Nanobody design against a TonB family protein from Cytophagales

Target sequence (possibly one domain of the protein): MNQMIRCRAKAGLRVLLLLAAMPLLQLCRPTDPNPADNAVYTLAEVDQPPMPAGGDSGLNQFLATNLRYPAEAQRARIMGRLVVDFVVTRQGSITDVQVAQRLGGGCDEEAMRVVKLMPNWTPGQKNGQPVNVKTSKPFSFTML

Starting nanobody: EVQLVESGGGLVQAGGSLRLSCVASGIDISDIVLAWYRQPPGNERDWVATISPRKTKYADSVKGRFTVSRDNAKNTLYLQMNSLEPEDTATYYCWDANNHIWGQGTLVTVSS

Modelled complex:
């Protein structure tokens, strides 16, 4: 089976015909999805946990710059803790953002907004391979 | 408020040993995932070891030389470092993977 010349030349139309009849030619072919590529692990199941971007001060500096106390919560003197769940994907992106423990007063929406704004994380690893990891971030809203 | 405070760093000759401690406050460490990282001078922070309630894992560069453990009664994470090499010179940090909190670090210097 010779593949080289015809696949490269005029890859548009001929490659489409060949791919419809014969799947030979390499580049953006989907590999069969491996169900493990979609698996989501807990922190306890991974070897190396995911780590936020931003070097030494990373997540804390990001939060100090971006997290705001909602005016509604300030007026109502709503204080306390909430938890946002999310997945760090095997590519380092943030998905599946949900509030697990609510506080109210607009704080839940603000915490979710900030989590969605986070730059990509270093993904967690299991057996030397990047994996999807479910994790969470607690937030505290306090007034002085 | 959650805090992690490392200690036990210092100057040691190659082949020597040190034991680092990371004392936690504001959390109970028994059920969380903790890790040690290290930052060599002028470099990024590298993973060293992870401890979860059921298992420990190590970076290949330290496996067999370093041991992570925890004492839940003292709320303290340990890193026993044996057979130290100059390339182990770094600031060592403990990391709370559940709360995303770093300690302030402790410097380990391994001289030739």

The site comprises the target's helical Leu43 to Glu45, the loop that follows through Pro52, and a patch including Asp56, Leu59, Trp121 and the strand from Thr135 to Pro138. Numbering is sequential along each chain, with no antibody scheme. All structures and binding outcomes here come from computation, not measurement. Every substitution is in the nanobody, and each variant is compared with the working design, the best so far.

1. Problem: The nanobody's Asp28 (CDR1) has no steady target contact, while Asn98 (CDR3) grazes target Leu43, Ser136 and Pro138. What does p.Asp28Thr/p.Asn98Glu do? Solution: Predicted binding is about unchanged, and the working design stays. Thr28 also lacks steady contact. Glu98 rests against target Leu43 and nanobody Trp95 reaches target Pro49, apparently to little effect.

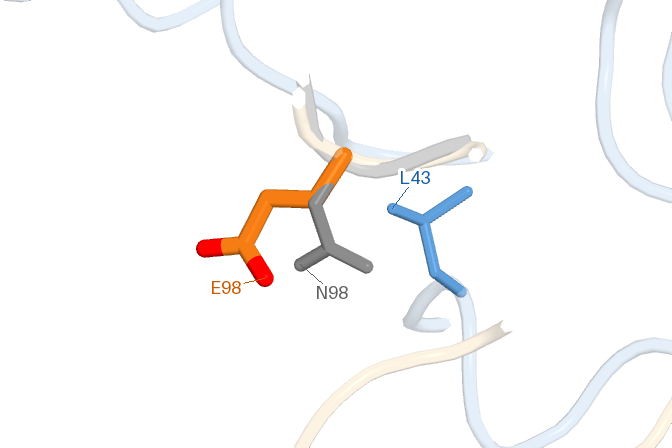
The p.Asn98Glu substitution beside target Leu43, with the old side chain gray, the new one orange and target residues blue. Throughout, dashed lines are the polar contacts of just the one model drawn; the discussion ignores those that don't recur across predictions.

2. Problem: Ser52 (CDR2) lies against target Ala44, and Asn99 (CDR3) brushes target Arg81 and Pro138. How does p.Ser52Met/p.Asn99Val fare? Solution: It is a far poorer predicted binder and is dropped. The complex cannot be modelled reliably, so contacts offer no explanation.

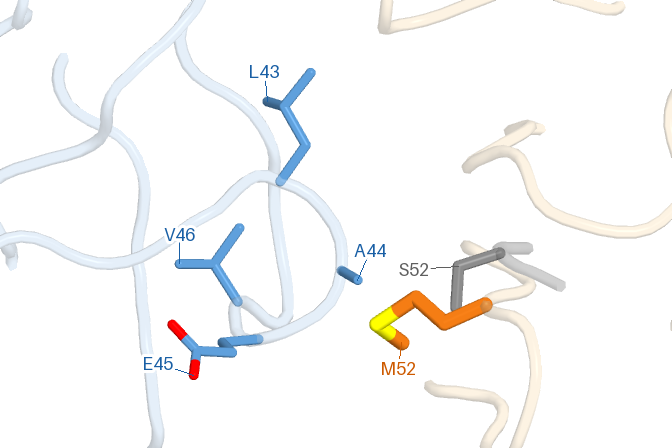
The p.Ser52Met substitution near target Leu43, Ala44, Glu45 and Val46.

3. Problem: Ala35 (CDR1) just reaches target Pro49. His100 (CDR3) contacts target Leu59, Trp121, Thr135 and Lys137 and hydrogen-bonds to the Ser136 backbone. What follows from p.Ala35Phe/p.His100Leu? Solution: The pair is predicted to diminish binding greatly and is discarded. No dependable binding geometry emerges. Leucine cannot make histidine's side-chain hydrogen bonds, and phenylalanine may crowd position 35; either could be responsible.

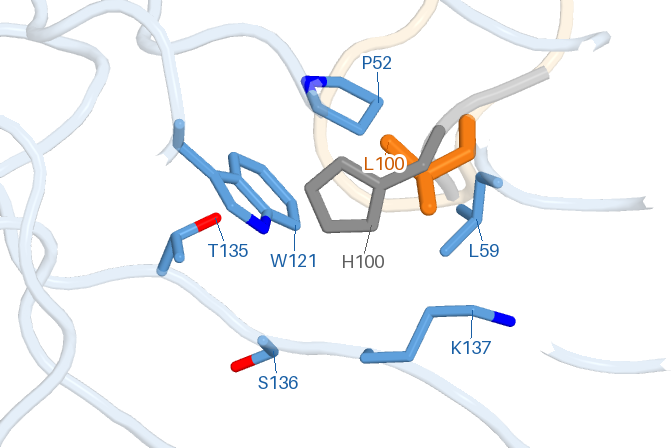
The p.His100Leu substitution among target Pro52, Leu59, Trp121 and Thr135 to Lys137.

4. Problem: Ala35 lightly touches target Pro49, as Asn98 does target Leu43, Ser136 and Pro138. How does p.Ala35Gly/p.Asn98Arg compare? Solution: It is inferior by the score and is not kept. Gly35 loses its contact, Arg98 still only grazes the same residues, and nanobody Trp95 trades target Pro52 for Pro49. Removing the alanine methyl may loosen local packing, though arginine could also contribute.

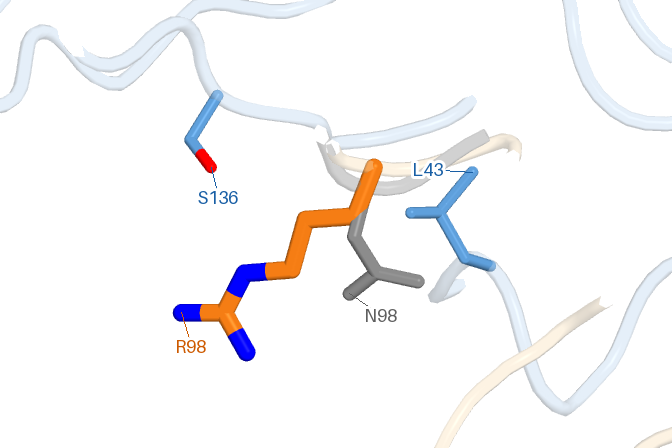
The p.Asn98Arg substitution near target Leu43 and Ser136.

5. Problem: Val33 (CDR1) sits against target Leu43 and Ala44, and Asn99 skims target Arg81 and Pro138. What is expected of p.Val33Tyr/p.Asn99Phe? Solution: A far poorer predicted binder results, leaving the working design in place. Its placement on the target is uncertain. Two added aromatic rings may not fit, but their effects cannot be separated.

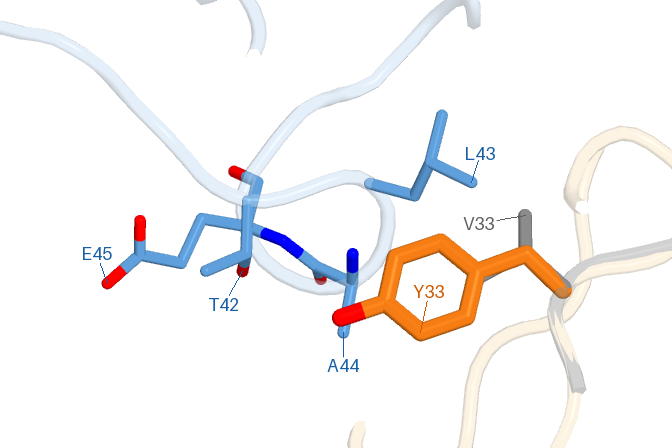
The p.Val33Tyr substitution, overlaid on the earlier pose, near target Thr42 to Glu45.

6. Problem: Ser52 contacts target Ala44, and Asn98 makes glancing contact with target Leu43, Ser136 and Pro138. Does p.Ser52Thr/p.Asn98Glu change anything? Solution: The variant is about level by the score and is not adopted. Thr52 keeps the Ala44 contact, suggesting room for an extra methyl. Again Glu98 meets target Leu43 and nanobody Trp95 gains target Pro49.

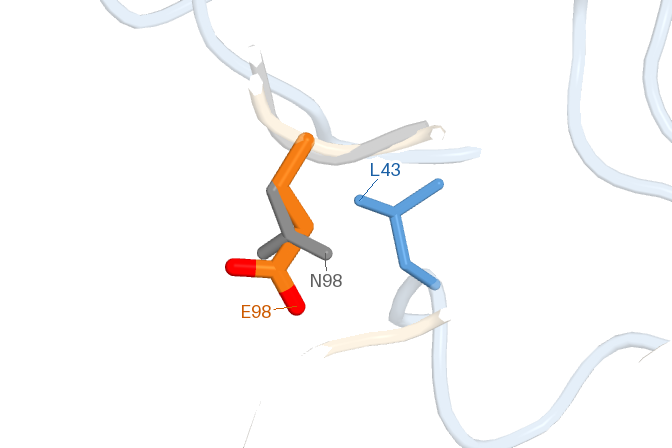
The p.Asn98Glu substitution next to target Leu43.

7. Problem: Lys55 (CDR2) lies along target Glu45, hydrogen-bonds to its backbone and forms a salt bridge with target Asp47, close to the like-charged target Lys126. Lys57 (CDR2) also touches Asp47. What does p.Lys55Arg/p.Lys57Pro do? Solution: It is predicted to boost binding and becomes the working design. Arg55 keeps lysine's interactions and adds a hydrogen bond to the target's Val46 backbone, while Pro57 still touches Asp47. Nanobody Ser52 now bonds to the target's Ala44 backbone. Nanobody Trp95 shifts from target Pro52 to Pro49 and hydrogen-bonds to target Asp56, which loses its salt bridge with nanobody Arg45. Arginine's additional donors and proline's rigidity are both plausible contributors.

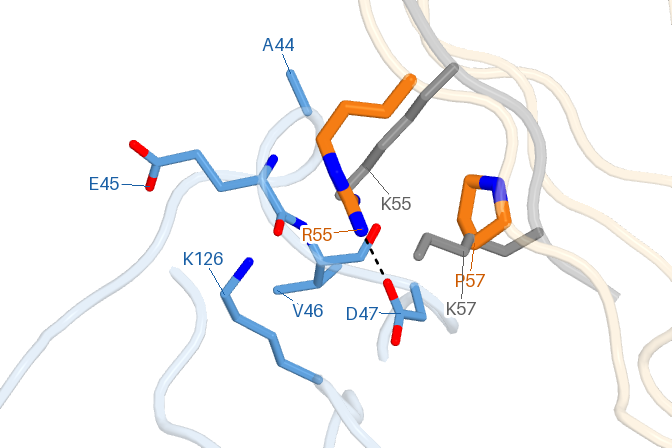
The p.Lys55Arg/p.Lys57Pro substitutions beside target Ala44 to Asp47 and Lys126.

8. Problem: Ser52 hydrogen-bonds to the target's Ala44 backbone, and Arg55 engages target Glu45, Val46 and Asp47. How does p.Ser52Asp/p.Arg55Lys fare? Solution: It is far inferior by the score and is set aside. No trustworthy complex is obtained. Lysine served at 55 in the starting design, so suspicion falls more on aspartate, which lacks serine's hydroxyl donor and brings negative charge toward an acidic stretch.

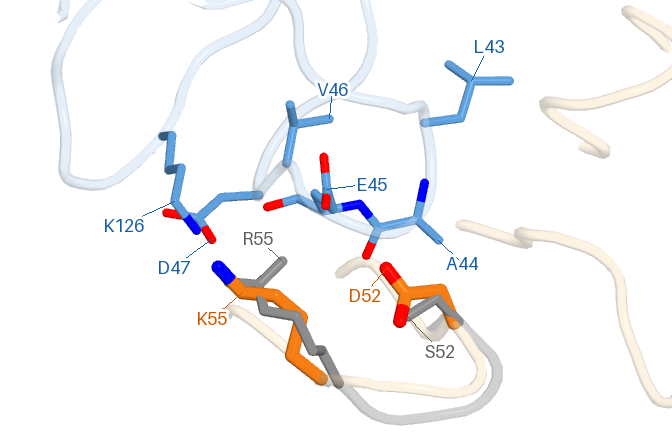
The p.Ser52Asp/p.Arg55Lys substitutions, overlaid on the earlier pose, near target Leu43 to Asp47 and Lys126.

9. Problem: Ile29 (CDR1) has no steady contact with the target. What is the effect of p.Ile29Val? Solution: The variant is a better predicted binder and becomes the working design. Val29 makes no steady contact either, but nanobody His100 now touches target Pro52. The smaller side chain may let the loops settle differently; the contacts do not establish how.

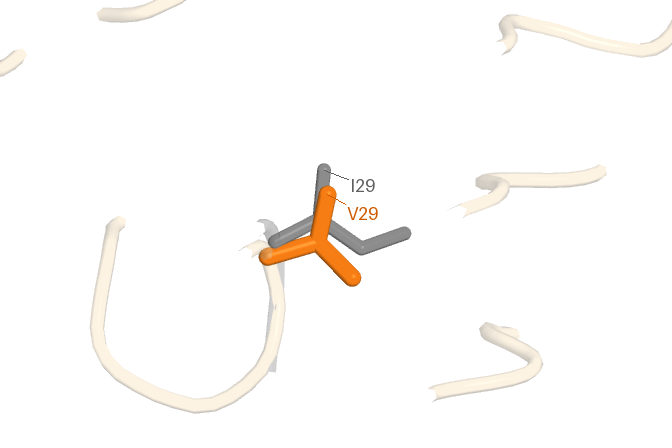
The p.Ile29Val substitution, with no target residue close enough to draw.

10. Problem: Arg55 bonds to the target's Glu45 and Val46 backbone and pairs with Asp47, which Pro57 also touches. What does p.Arg55Asp/p.Pro57His do? Solution: It is predicted to diminish binding sharply and is rejected. Asp55 has no steady contact. His57 touches and hydrogen-bonds to target Asp47, but nanobody His100 loses target Pro52 and Asp56. Charge reversal probably matters, since aspartate would repel Asp47 and has no side-chain donor for backbone carbonyls.

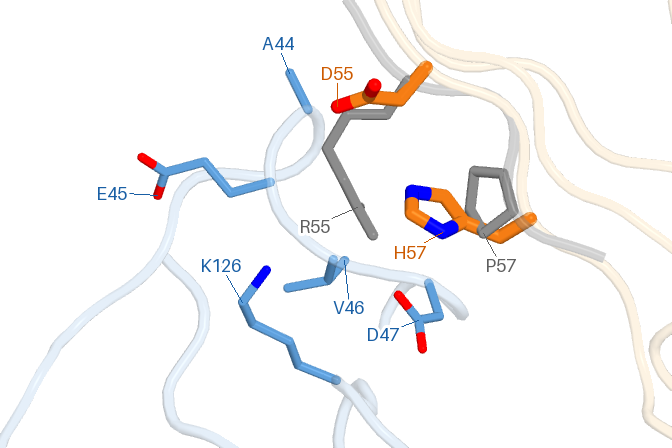
The p.Arg55Asp/p.Pro57His substitutions near target Ala44 to Asp47 and Lys126.

11. Problem: Val33 contacts target Leu43 and Ala44, and Pro57 rests on target Asp47. How does p.Val33Thr/p.Pro57Tyr compare? Solution: By the score it is far inferior, so the working design stands. The model gives no reliable arrangement. Threonine puts a hydroxyl into a nonpolar contact and tyrosine replaces a compact, rigid residue; either might be costly.

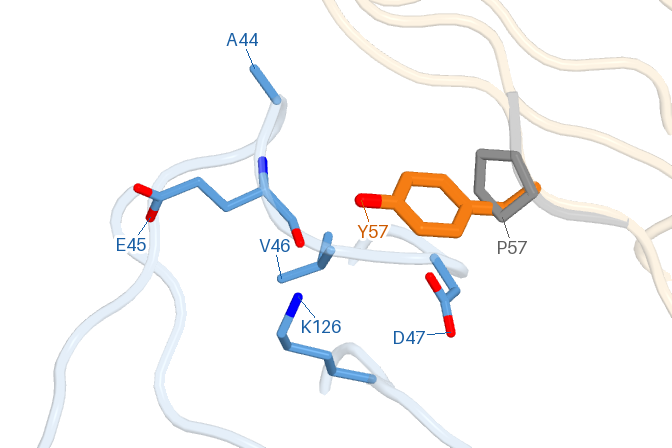
The p.Pro57Tyr substitution, overlaid on the earlier pose, near target Ala44 to Asp47 and Lys126.

12. Problem: Ser52 touches and hydrogen-bonds to target Ala44, which Pro53 (CDR2) only brushes. What follows from p.Ser52Asp/p.Pro53Thr? Solution: This is a much poorer predicted binder and is not retained. The nanobody docks differently, and neither new residue holds a target contact. A second setback with Asp52 suggests that acid is unwelcome here, although losing proline may also reshape the loop.

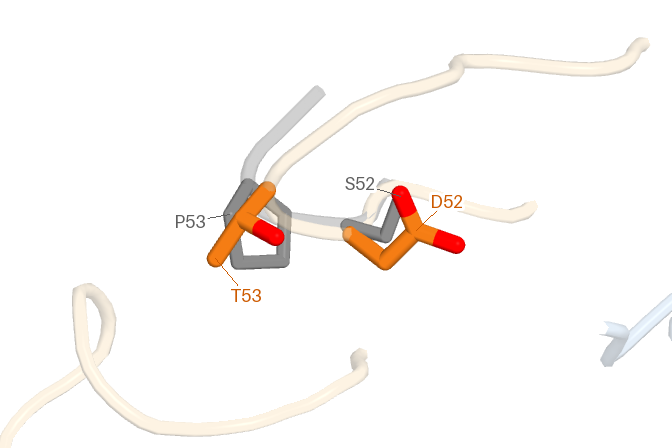
The p.Ser52Asp/p.Pro53Thr substitutions, with the old nanobody overlaid on the new pose and no target residue close enough to draw.

13. Problem: Arg55 engages target Glu45 to Asp47. His100 contacts target Pro52, Asp56, Trp121 and Lys137, hydrogen-bonding to Asp56 and the Ser136 backbone. What does p.Arg55Glu/p.His100Glu do? Solution: The pair is predicted to diminish binding severely and is dropped. No convincing complex forms in the model. Each glutamate would approach a target aspartate, Asp47 or Asp56, so repulsion is a likely cause.

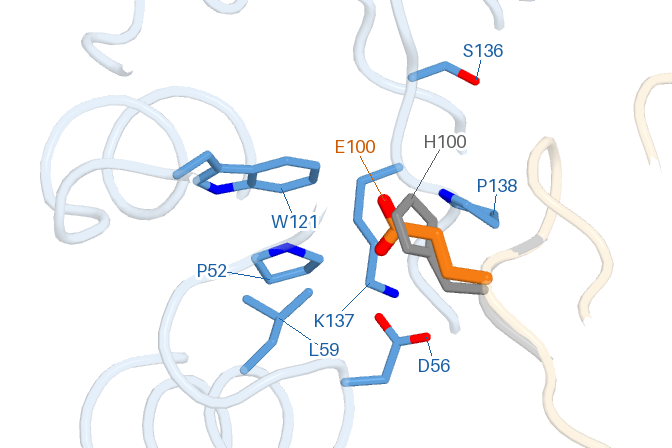
The p.His100Glu substitution, overlaid on the earlier pose, among target Pro52, Asp56, Leu59, Trp121 and Ser136 to Pro138.

14. Problem: Ala97 (CDR3) lies on target Pro49, and His100 spans target Pro52, Asp56, Trp121, Ser136 and Lys137. How does p.Ala97Trp/p.His100Asn fare? Solution: It is a poorer predicted binder and is not carried forward. Trp97 contacts target Leu43, Pro49, Thr135 and Lys137, with hydrogen bonds to Pro50 and Lys137, but Asn100 touches only target Leu59. Nanobody Arg45 regains its salt bridge and Trp95 regains target Pro52, while nanobody Val33 and Ser52 both lose target Ala44. The gains apparently fail to offset the losses at position 100 and along the helix.

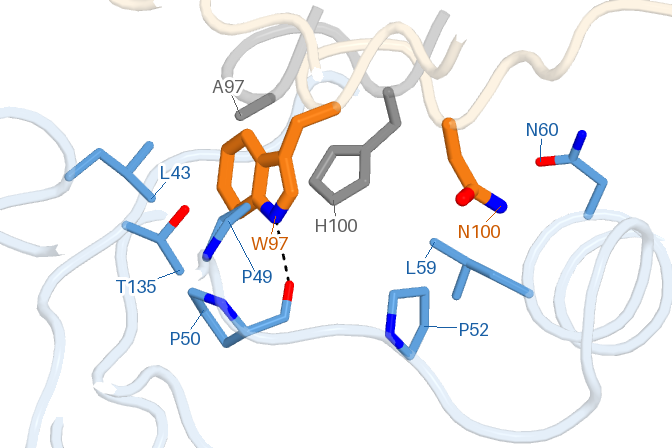
The p.Ala97Trp/p.His100Asn substitutions near target Leu43, Pro49, Pro50, Pro52, Leu59 and Thr135.

15. Problem: Asn98 grazes target Leu43, Ser136 and Pro138, while His100 touches target Pro52, Trp121 and Lys137 and bonds to Asp56 and Ser136. What is expected of p.Asn98Glu/p.His100Tyr? Solution: The variant is superior by the score and becomes the working design. Glu98 rests on target Leu43. Tyr100 contacts target Pro52, Leu59, Trp121, Ser136 and Lys137, hydrogen-bonding to Thr135 and the Ser136 backbone. Target Asp56 regains its salt bridge with nanobody Arg45 but loses hydrogen bonds to positions 95, 100 and 102 of the nanobody. A larger ring with a hydroxyl plausibly suits this partly polar pocket. Glu98 previously appeared in neutral variants, but neither substitution is tested alone.

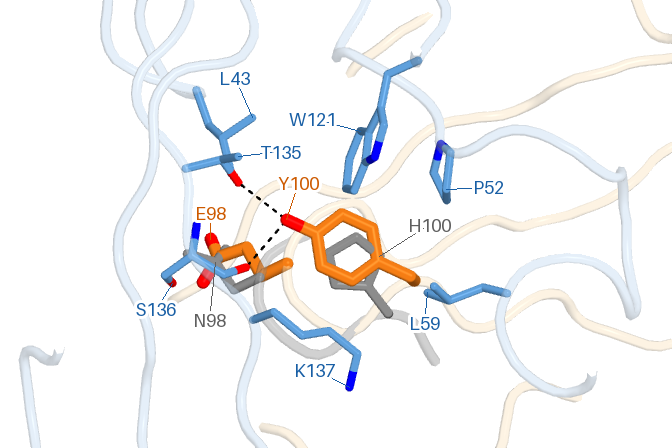
The p.Asn98Glu/p.His100Tyr substitutions among target Leu43, Pro52, Leu59, Trp121 and Thr135 to Lys137.

16. Problem: Ser52 sits against target Ala44 and hydrogen-bonds to its backbone. What does p.Ser52His do? Solution: Predicted binding stays about the same, and serine is retained. His52 still touches Ala44 but bonds to the target's Val46 backbone instead. Nanobody Thr50 gains target Pro49, Arg55 bonds to the target's Ala44 backbone, and Tyr100 loses its packing against target Ser136. The exchanges seem to balance, so size alone is unlikely to explain the Met52 variant.

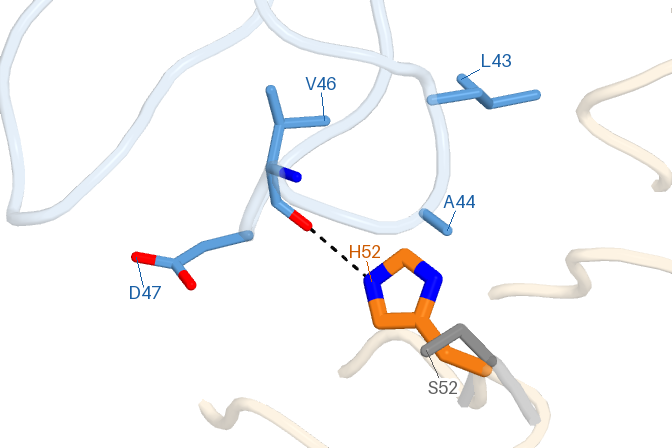
The p.Ser52His substitution near target Leu43, Ala44, Val46 and Asp47.

The best design overall is variant 15, carrying p.Ile29Val/p.Lys55Arg/p.Lys57Pro/p.Asn98Glu/p.His100Tyr. It is a far better predicted binder than the start, with a confidently modelled interface.

Final nanobody: EVQLVESGGGLVQAGGSLRLSCVASGIDVSDIVLAWYRQPPGNERDWVATISPRRTPYADSVKGRFTVSRDNAKNTLYLQMNSLEPEDTATYYCWDAENYIWGQGTLVTVSS

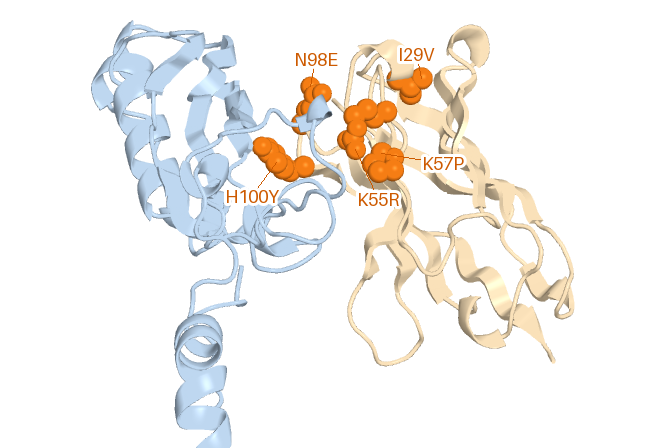
The whole final complex, with the target pale blue, the nanobody pale orange and side chains that differ from the start as orange spheres.

The predictions favor a nanobody that holds both ends of this site. Against target Ala44 to Asp47, they favor arginine at 55 alongside proline at 57, and an uncharged hydrogen-bond donor at 52 (serine, threonine or histidine). For the pocket formed by target Pro52, Leu59, Trp121 and Thr135 to Lys137, they favor a ring with a polar group at 100, best seen as tyrosine paired with Glu98. Between these, nanobody Val33 and Glu98 meet target Leu43, while nanobody Tyr37, Trp47, Ala97, Trp95 and Trp102 cover the proline-rich loop and Arg45 pairs with target Asp56. Away from the interface, valine is preferred to isoleucine at 29.

The predictions argue against acids at nanobody positions 52, 55 and 100, against losing the ring at 100, and against the replacements tried for Val33, Ala35 and Asn99. All of these warnings come from paired substitutions, so each remains an inference.